Scientist: The target is an ORC1/DEAH AAA+ ATPase domain-containing protein from Planctomycetota. Its sequence is: MPLRHWNLSHAPFSGSLEPSAFFMAPPQDEALARLEWLDQEHQRLGIVVAPSGFGKSHLCSKLVRKLSGMGAEVAMVSLRGVGEGDWIELLLDRLPLDAESREEPLRPWQKLENRLRENMLMDRTTALLFDDLDCAPPDALAGIERLVASAEPRFGRTLVVATTSRERLASLPRSLLERAALRIELAAWSYQDVADYLTWATTRLGGSPNIFSESATETLARLSDGIPRLVLQIAQMALVAAAGDRLKSIDAATIERSWRELVPDYTTTGRSRCHSDENQKRVTDAPKTRLESLHEGAPRMRVVRRLWA

The starting design is a 67-residue minibinder: MEFDEEDVKRLLAKLAKRNGGHLTDARIERIARYLVENFIPPPGLSNEEKELYYKKHIMRFLKRMRR

Computed backbone of the complex, before any changes:
């Protein structure tokens, strides 16, 4: 099996949300520090913007741990697939309410407001993390805006942190976006970030720092476009494949084969193809359509708004 | 002598200490004022009965805020 071949105690590229299993590149460390500032300065809203696969949920998991360590009471929910009326019950389930509080004959909003007030009275932040805000139903967006906009004292220690995709950022209410004390865009990993990740992931589990050759690392960084999820997926596949071939290190060819297996594209029917007869035919094995080109990267991290000077 | 906000402050500080916490003077003032303003004892209670009334609300609050 791959673990024995590479002298690994555990699978290094599992995608686990456990904080110890999540690598923090320098831009992600900076993002985390900026989000901590929100609590330190009693701010009401921060927004994290990134494409799919850039580790927004992992960053949120780290933020939960960090804010909790700073004394905040933290609840995190994902808004993906959540219907109207359901989001607030999910949120209440994640707050540390005792059984008596949960059984009170109060509307969900009243329960939430009571907890926010109690925490405010204790000079304690209530941090509400909403993953995938761009998937939120209208009532959730309205409720979240109320949480960040109200001047009533009971909301004075309420912090909202939300994630959204770059593609859908414009679909969010402008009134909500304008209230953000901080907007952070996560950047793709650089070549060095990919290299550091591979070394970190393998050596912390007993593996050699040379499991991935320099050419393998270069190829992985190029083919993944620095997208963290793709780096993990390709690396995992290559780890298994090279062990099956009894290789002593992973080479660029193994990385390329692993990438092709993850993103096979046997169709050449781009959106400009008008002929349905051509759609019936088998397409070539290696169309150039996605992840093969291009950018060595967006900026590592951008702070879109700065609120003090 | 009437059971007033100062008596609630003293009771809150005492009960918080017994339950594994120390509240700052600012928190004690803020919480005691909240309790007095939002939990009005029934009329006719003795000071001892008012103390028991506020003890119930204080203990409920401290329990809900336990980490």
């Amino acid at each position: 099996m791959p673990l024995r071949h590479w002298n690994l105690s555990h699978a290094p590229f599992s995608g686990s949300l456990e904080p110890s299993a999540f690598f923090m590149a320098p831009p992600q460390d900076e993002a985390l520090a900026r989000l901590e500032w929100l609590d330190q300065e009693h701010q009401r809203l921060g927004i994290v913007v990134a494409p799919s696969g850039f580790g927004k949920s992992h960053l949120c998991s780290k933020l939960v741990r960090k804010l909790s360590g700073m004394g905040a009471e933290v609840a995190m929910v994902s808004l993906r697939g959540v219907g109207e009326g359901d989001w607030i019950e999910l949120l209440l389930d994640r707050l540390p309410l005792d059984a008596e509080s949960r059984e009170e004959p109060l509307r969900p909003w009243q329960k939430l407001e009571n907890r926010l007030r109690e925490n405010m009275l204790m000079d304690r932040t209530t941090a509400l993390l909403f993953d995938d805000l761009d998937c939120a139903p209208p009532d959730a967006l309205a409720g979240i805006e109320r949480l960040v906009a109200s001047a009533e004292p009971r909301f004075g220690r309420t912090l909202v942190v939300a994630t959204t995709s770059r593609e859908r950022l414009a679909s969010l209410p402008r009134s909500l976006l304008e209230r953000a004390a901080l907007r952070i865009e996560l950047a793709a990993w650089s070549y060095q970030d990919v290299a550091d990740y591979l070394t970190w992931a393998t050596t912390r589990l007993g593996g050699s720092p040379n499991i991935f050759s320099e050419s393998a690392t270069e190829t992985l960084a190029r083919l993944s476009d620095g997208i963290p999820r793709l780096v993990l997926q390709i690396a995992q596949m290559a780890l298994v494949a090279a062990a099956g071939d009894r290789l002593k290190s992973i080479d660029a060819a193994t990385i390329e084969r692993s990438w092709r297996e993850l993103v096979p594209d046997y169709t050449t029917t781009g959106r400009s193809r008008c002929h349905s007869d051509e759609n019936q035919k088998r397409v070539t094995d290696a169309p150039k359509t996605r992840l093969e080109s291009l950018h060595e990267g967006a900026p590592r991290m951008r702070v879109v708004r700065r609120l003090w000077a | 002598m009437e059971f007033d906000e100062e008596d609630v402050k003293r009771l809150l500080a005492k009960l918080a200490k017994r339950n594994g916490g120390h509240l700052t003077d600012a928190r004690i003032e803020r919480i005691a004022r909240y309790l007095v303003e939002n939990f009005i004892p029934p009329p006719g209670l003795s000071n001892e009965e008012k103390e028991l009334y506020y003890k119930k609300h204080i203990m409920r609050f401290l329990k809900r805020m336990r980490r």

Where does it sit on the target?

Colleague: Mainly along a helix bearing the hydrophobic Leu121 and Met122, surrounded by charged target residues such as Glu100, Arg117, Glu118, Asp123 and Arg124. The binder faces it with its second and third helices. All structures and outcomes here are computed, not measured.

Scientist: Each trial mutates the baseline, the best binder so far. Evaluate Y34K+M65Y: better binder, worse binder, or equivalent?

Colleague: A worse binder, by prediction. In the baseline, binder Tyr34 on the second helix rests against target Arg117 and Leu121. Binder Met65, on the third, lies against target Glu118, Asn119 and Met122, and its backbone hydrogen-bonds to Arg124. The variant has no reliable pose. Lysine removes an aromatic surface and tyrosine is bulkier and stiffer than methionine, so either could spoil the fit.

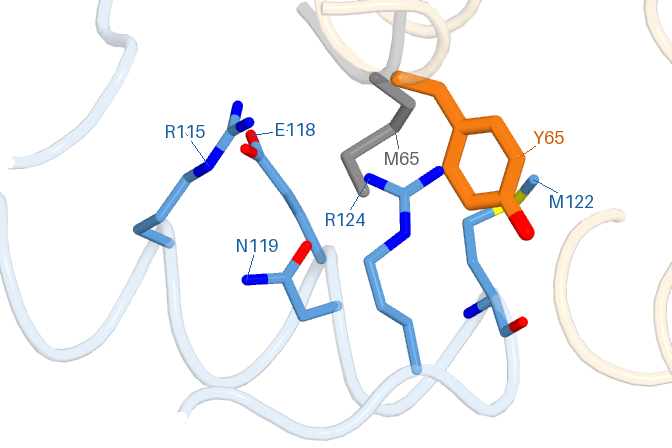
M65Y is overlaid on the baseline pose near target Glu118, Asn119 and Met122, with the old side chain gray, the new one orange and target residues blue. Dashes in these pictures mark polar contacts in a single prediction; some don't hold up in repeat predictions, and the text doesn't count them.

Scientist: Could you say whether the binder attaches better after F39Y?

Colleague: No, it is predicted to attach about as before, so the baseline stays. This binder loop position makes no lasting target contact with either ring, which probably leaves the added hydroxyl little to contribute.

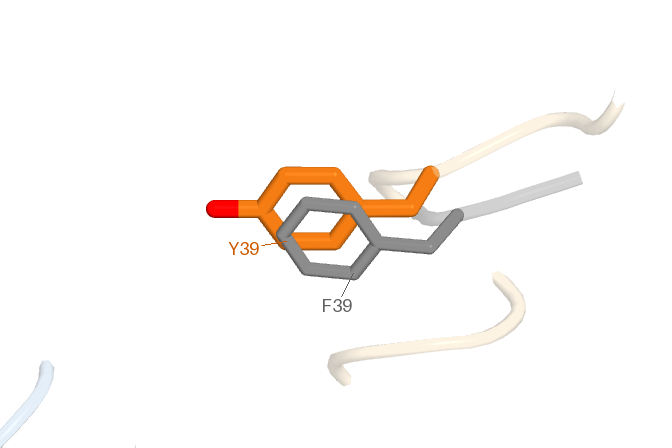
F39Y is shown with no target residue near enough to draw.

Scientist: F61H: good idea or bad idea for binding?

Colleague: Bad idea; predicted binding drops. Binder Phe61, on the third helix, presses against target Glu118, Leu121 and Met122. With histidine, the binder cannot be placed with confidence. The smaller, more polar ring is probably a poor partner for that hydrophobic patch.

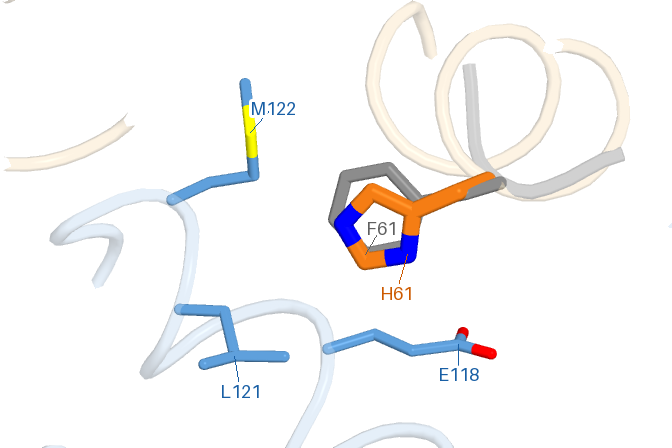
F61H is overlaid on the baseline pose beside target Glu118, Leu121 and Met122.

Scientist: Does F61N+R67Y make this a better binder?

Colleague: No, a worse one in the prediction, with an uncertain pose. Small, polar asparagine is unlikely to cover target Leu121 and Met122 as the phenyl ring does, which fits the histidine result. But the binder's terminal Arg67, near target Arg124, changes too, so the blame cannot be assigned.

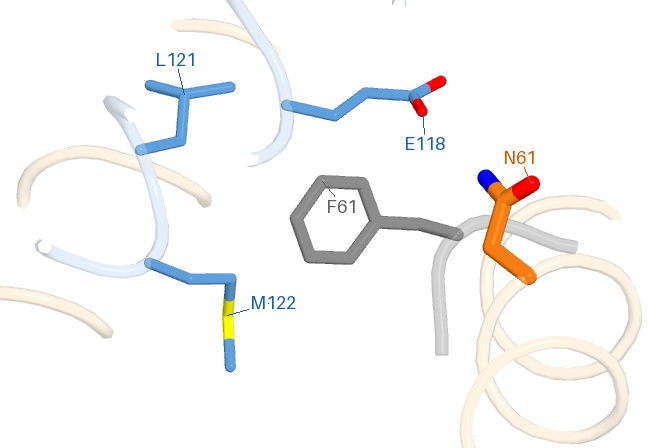
F61N is superimposed on the baseline pose with target Glu118, Leu121 and Met122.

Scientist: What's the effect of R27K+R30Y on binding?

Colleague: Negative, as modelled. From the binder's second helix, Arg27 touches target Met122 and hydrogen-bonds to its backbone, while binder Arg30 bonds to the backbone of target Leu121. No dependable pose emerges for the variant. Lysine is shorter than arginine and tyrosine has a different shape, so one or both bonds may be out of reach.

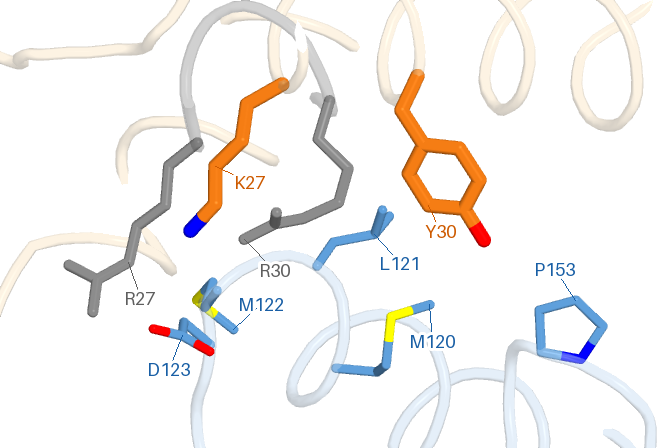
R27K+R30Y is shown near target Leu121, Met122 and Asp123.

Scientist: Is binding lower or higher after R60K+M65K?

Colleague: Lower, the prediction says, and the placement is unclear. Binder Arg60, on the third helix, forms salt bridges with target Glu100 and Glu104, and lysine at least keeps that charge. Replacing binder Met65 puts a new charge beside target Met122, which looks more disruptive, though this trial cannot separate the two.

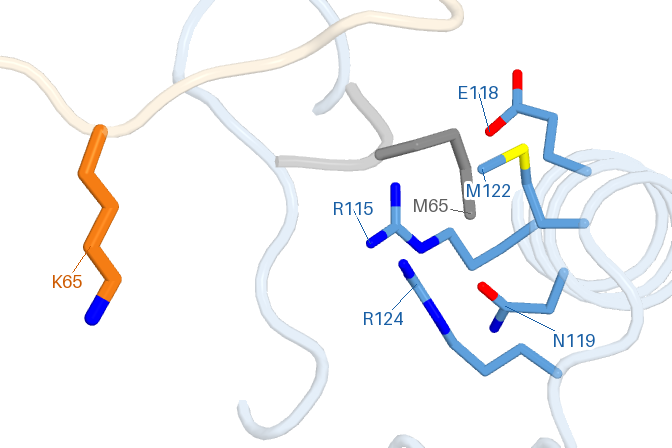
M65K is overlaid on the baseline pose near target Glu118, Asn119, Met122 and Arg124.

Scientist: Evaluate L23M+R67Q: better, worse, or equivalent?

Colleague: Equivalent in predicted binding, so neither is kept. At binder loop position 23, methionine leans on target Met122 just as leucine does. Binder Gln67 removes the positive charge near target Arg124 but only grazes that residue and Glu73. Binder Arg30 also gains a salt bridge to target Asp123, without evident net benefit.

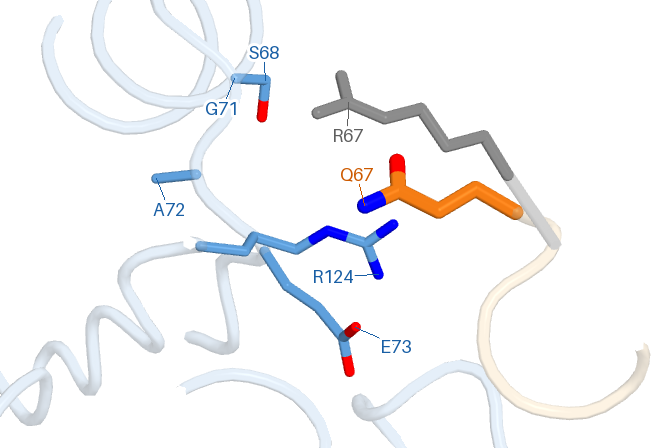
R67Q is shown with target Ala72, Glu73 and Arg124.

Scientist: Does the binder attach better after R67E?

Colleague: No, it is expected to attach less well, and no convincing pose appears. Binder Arg67 sits near the positive target Arg124, so reversing its charge looks attractive on paper. The contacts don't explain the loss.

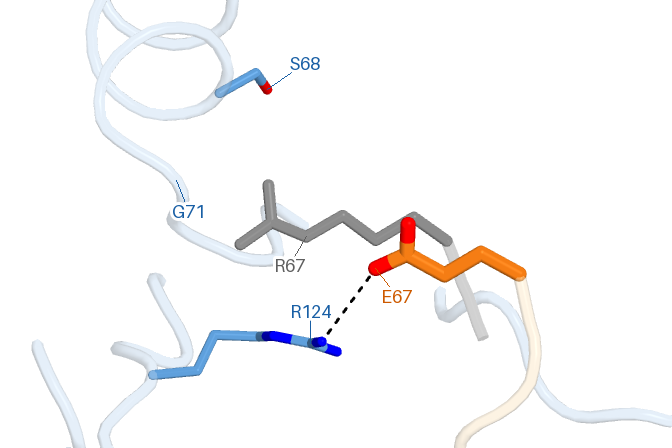
R67E is shown near target Ser68, Gly71 and Arg124.

Scientist: L35F: good idea or bad idea?

Colleague: Good idea; predicted affinity rises, and this becomes the baseline. Neither side chain at this second-helix position keeps contact with the target. Elsewhere, binder Arg30 gains the salt bridge to target Asp123, while binder Arg64 loses its hydrogen bond to target Ser101 and its salt bridge to Glu104. The same new bridge accompanies L23M+R67Q without a gain, so the contacts offer no clear explanation. The larger ring may adjust the binder's own packing.

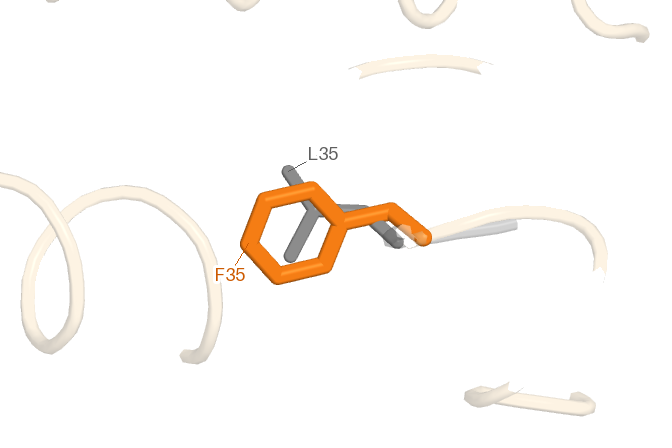
L35F is shown with no target residue within drawing range.

Scientist: Does L23S+R27Q make it a better binder?

Colleague: Yes, by prediction it does, and both carry forward. Binder Ser23 gives up leucine's contact with target Met122. Binder Gln27 still touches that methionine and hydrogen-bonds to its backbone, but loses arginine's packing and salt bridge with target Asp123. A neutral amide apparently suffices for the backbone bond. The lost contacts don't account for the gain, and neither mutation can be credited alone.

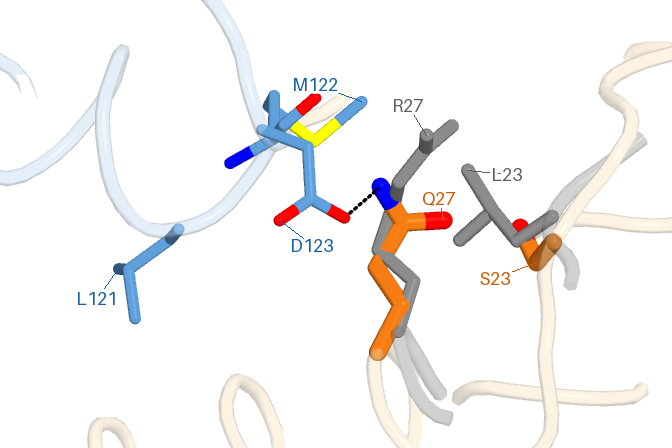
L23S+R27Q is shown beside target Leu121, Met122 and Asp123.

Scientist: What's the effect of S23L+I40Q?

Colleague: Positive, as computed, making this the new baseline. Binder Leu23 returns and again rests on target Met122, while binder loop position 40 has no stable target contact as isoleucine or glutamine. Restored hydrophobic packing is a plausible reason, although an indirect contribution from I40Q remains possible.

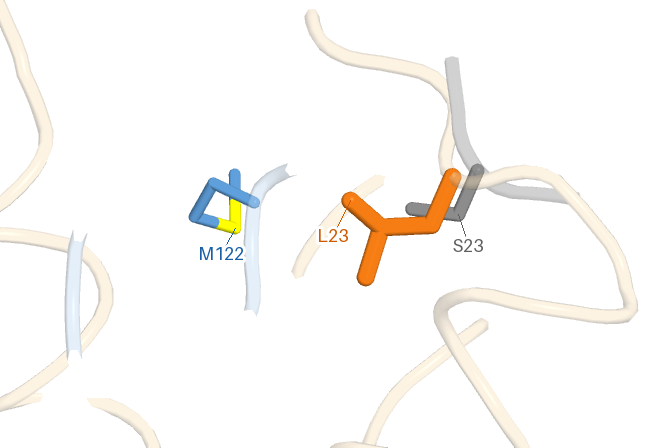
S23L is shown next to target Met122.

Scientist: Is binding lower or higher after M65K alone?

Colleague: Far lower in the prediction, with no trustworthy pose. Binder Met65 nestles against target Glu118, Asn119 and Met122. Lysine is similarly long and flexible, but partly burying its charge, with target Arg124 nearby, is probably costly. This suggests M65K could also account for the earlier loss with R60K+M65K.

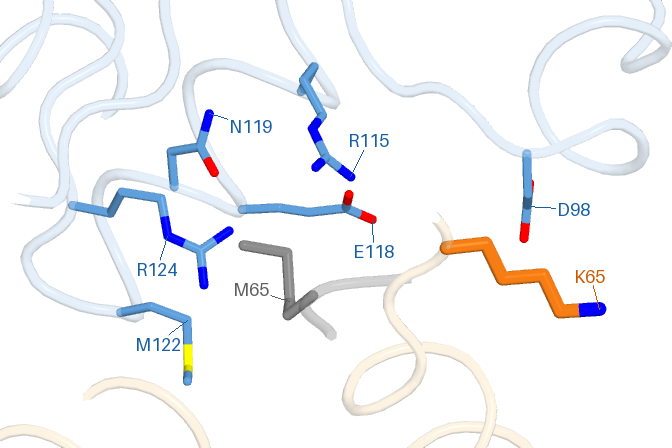
M65K is superimposed on the baseline pose among target Arg115, Glu118, Asn119, Met122 and Arg124.

Scientist: Evaluate R30Y+R64F: better, worse, or equivalent?

Colleague: A far worse binder, as modelled. Binder Arg30 lies against target Leu121, bonds to its backbone and pairs with Asp123. Binder Arg64, on the third helix, touches target Asp98 and forms a salt bridge with Glu118. The variant's position is unresolved, but neutral aromatic rings cannot supply either salt bridge, so either mutation could be responsible.

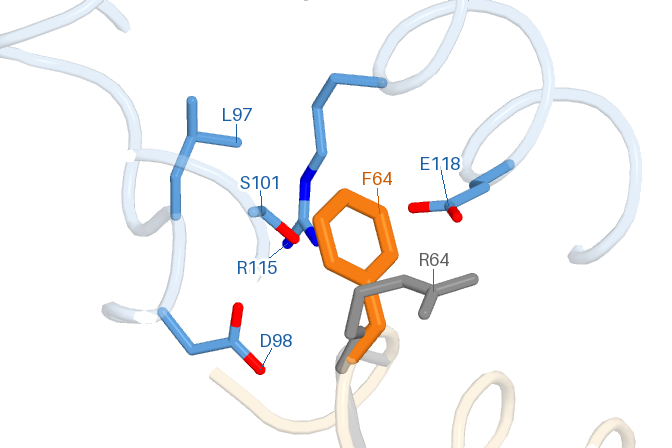
R64F is overlaid on the baseline pose near target Asp98, Arg115 and Glu118.

Scientist: Could you say whether it attaches better after R30L+Y34I?

Colleague: No, it is predicted to attach far less well, without a settled pose. Leucine cannot reproduce the hydrogen bond or salt bridge of binder Arg30. Isoleucine is shorter than binder Tyr34 and may not reach across target Arg117 and Leu121. Their separate costs are unknown, but hydrophobicity alone seems insufficient here.

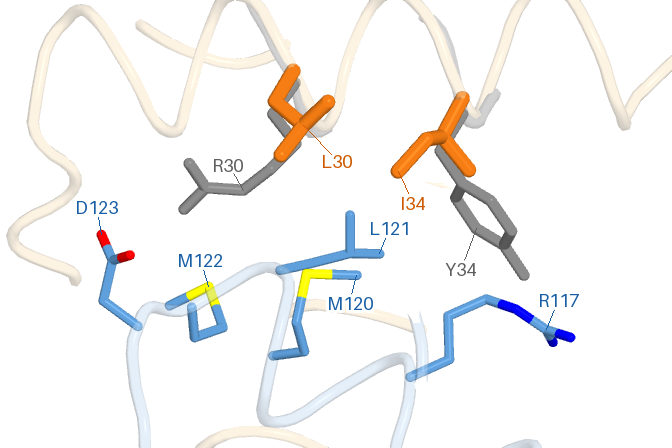
R30L+Y34I is overlaid on the baseline pose beside target Arg117, Leu121 and Asp123.

Scientist: Which design is best overall?

Colleague: The one carrying R27Q+L35F+I40Q, predicted to be far better than the start, with a confidently modelled interface. Its sequence is: MEFDEEDVKRLLAKLAKRNGGHLTDAQIERIARYFVENFQPPPGLSNEEKELYYKKHIMRFLKRMRR

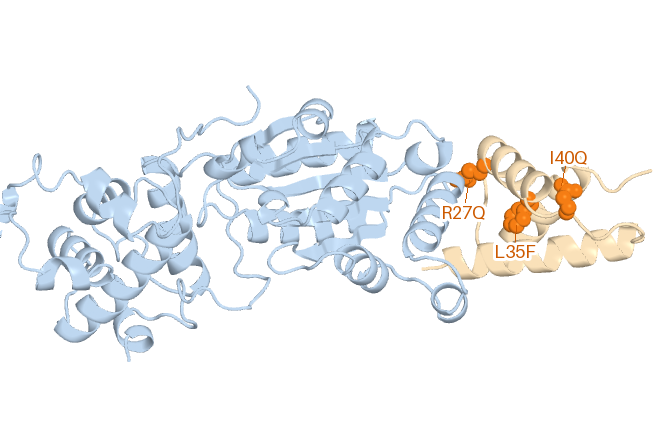
The final complex shows the target in pale blue and the binder in pale orange, with side chains that differ from the start as orange spheres.

Scientist: What does this target want from a binder?

Colleague: The predictions favor hydrophobic cover over target Leu121 and Met122, supplied by binder Leu23, Ile31, Tyr34, Phe61 and Met65. Single mutations give the clearest support for a nonpolar ring at 61 and an uncharged chain at 65.

Around that patch, they favor well-placed polar groups. In the final design, binder Gln27 and Arg30 hydrogen-bond to the target backbone at Met122 and Leu121, and both engage Asp123. Binder Arg60 and Arg64 pair with target Glu100 and Glu118. Away from the interface, binder Phe35 is favored on its own, and Gln40 only in combination.

They disfavor histidine at binder position 61, lysine at 65 and glutamate at 67. Replacing binder Arg30, Tyr34 or Arg64 also looks risky, though that evidence comes only from paired mutations.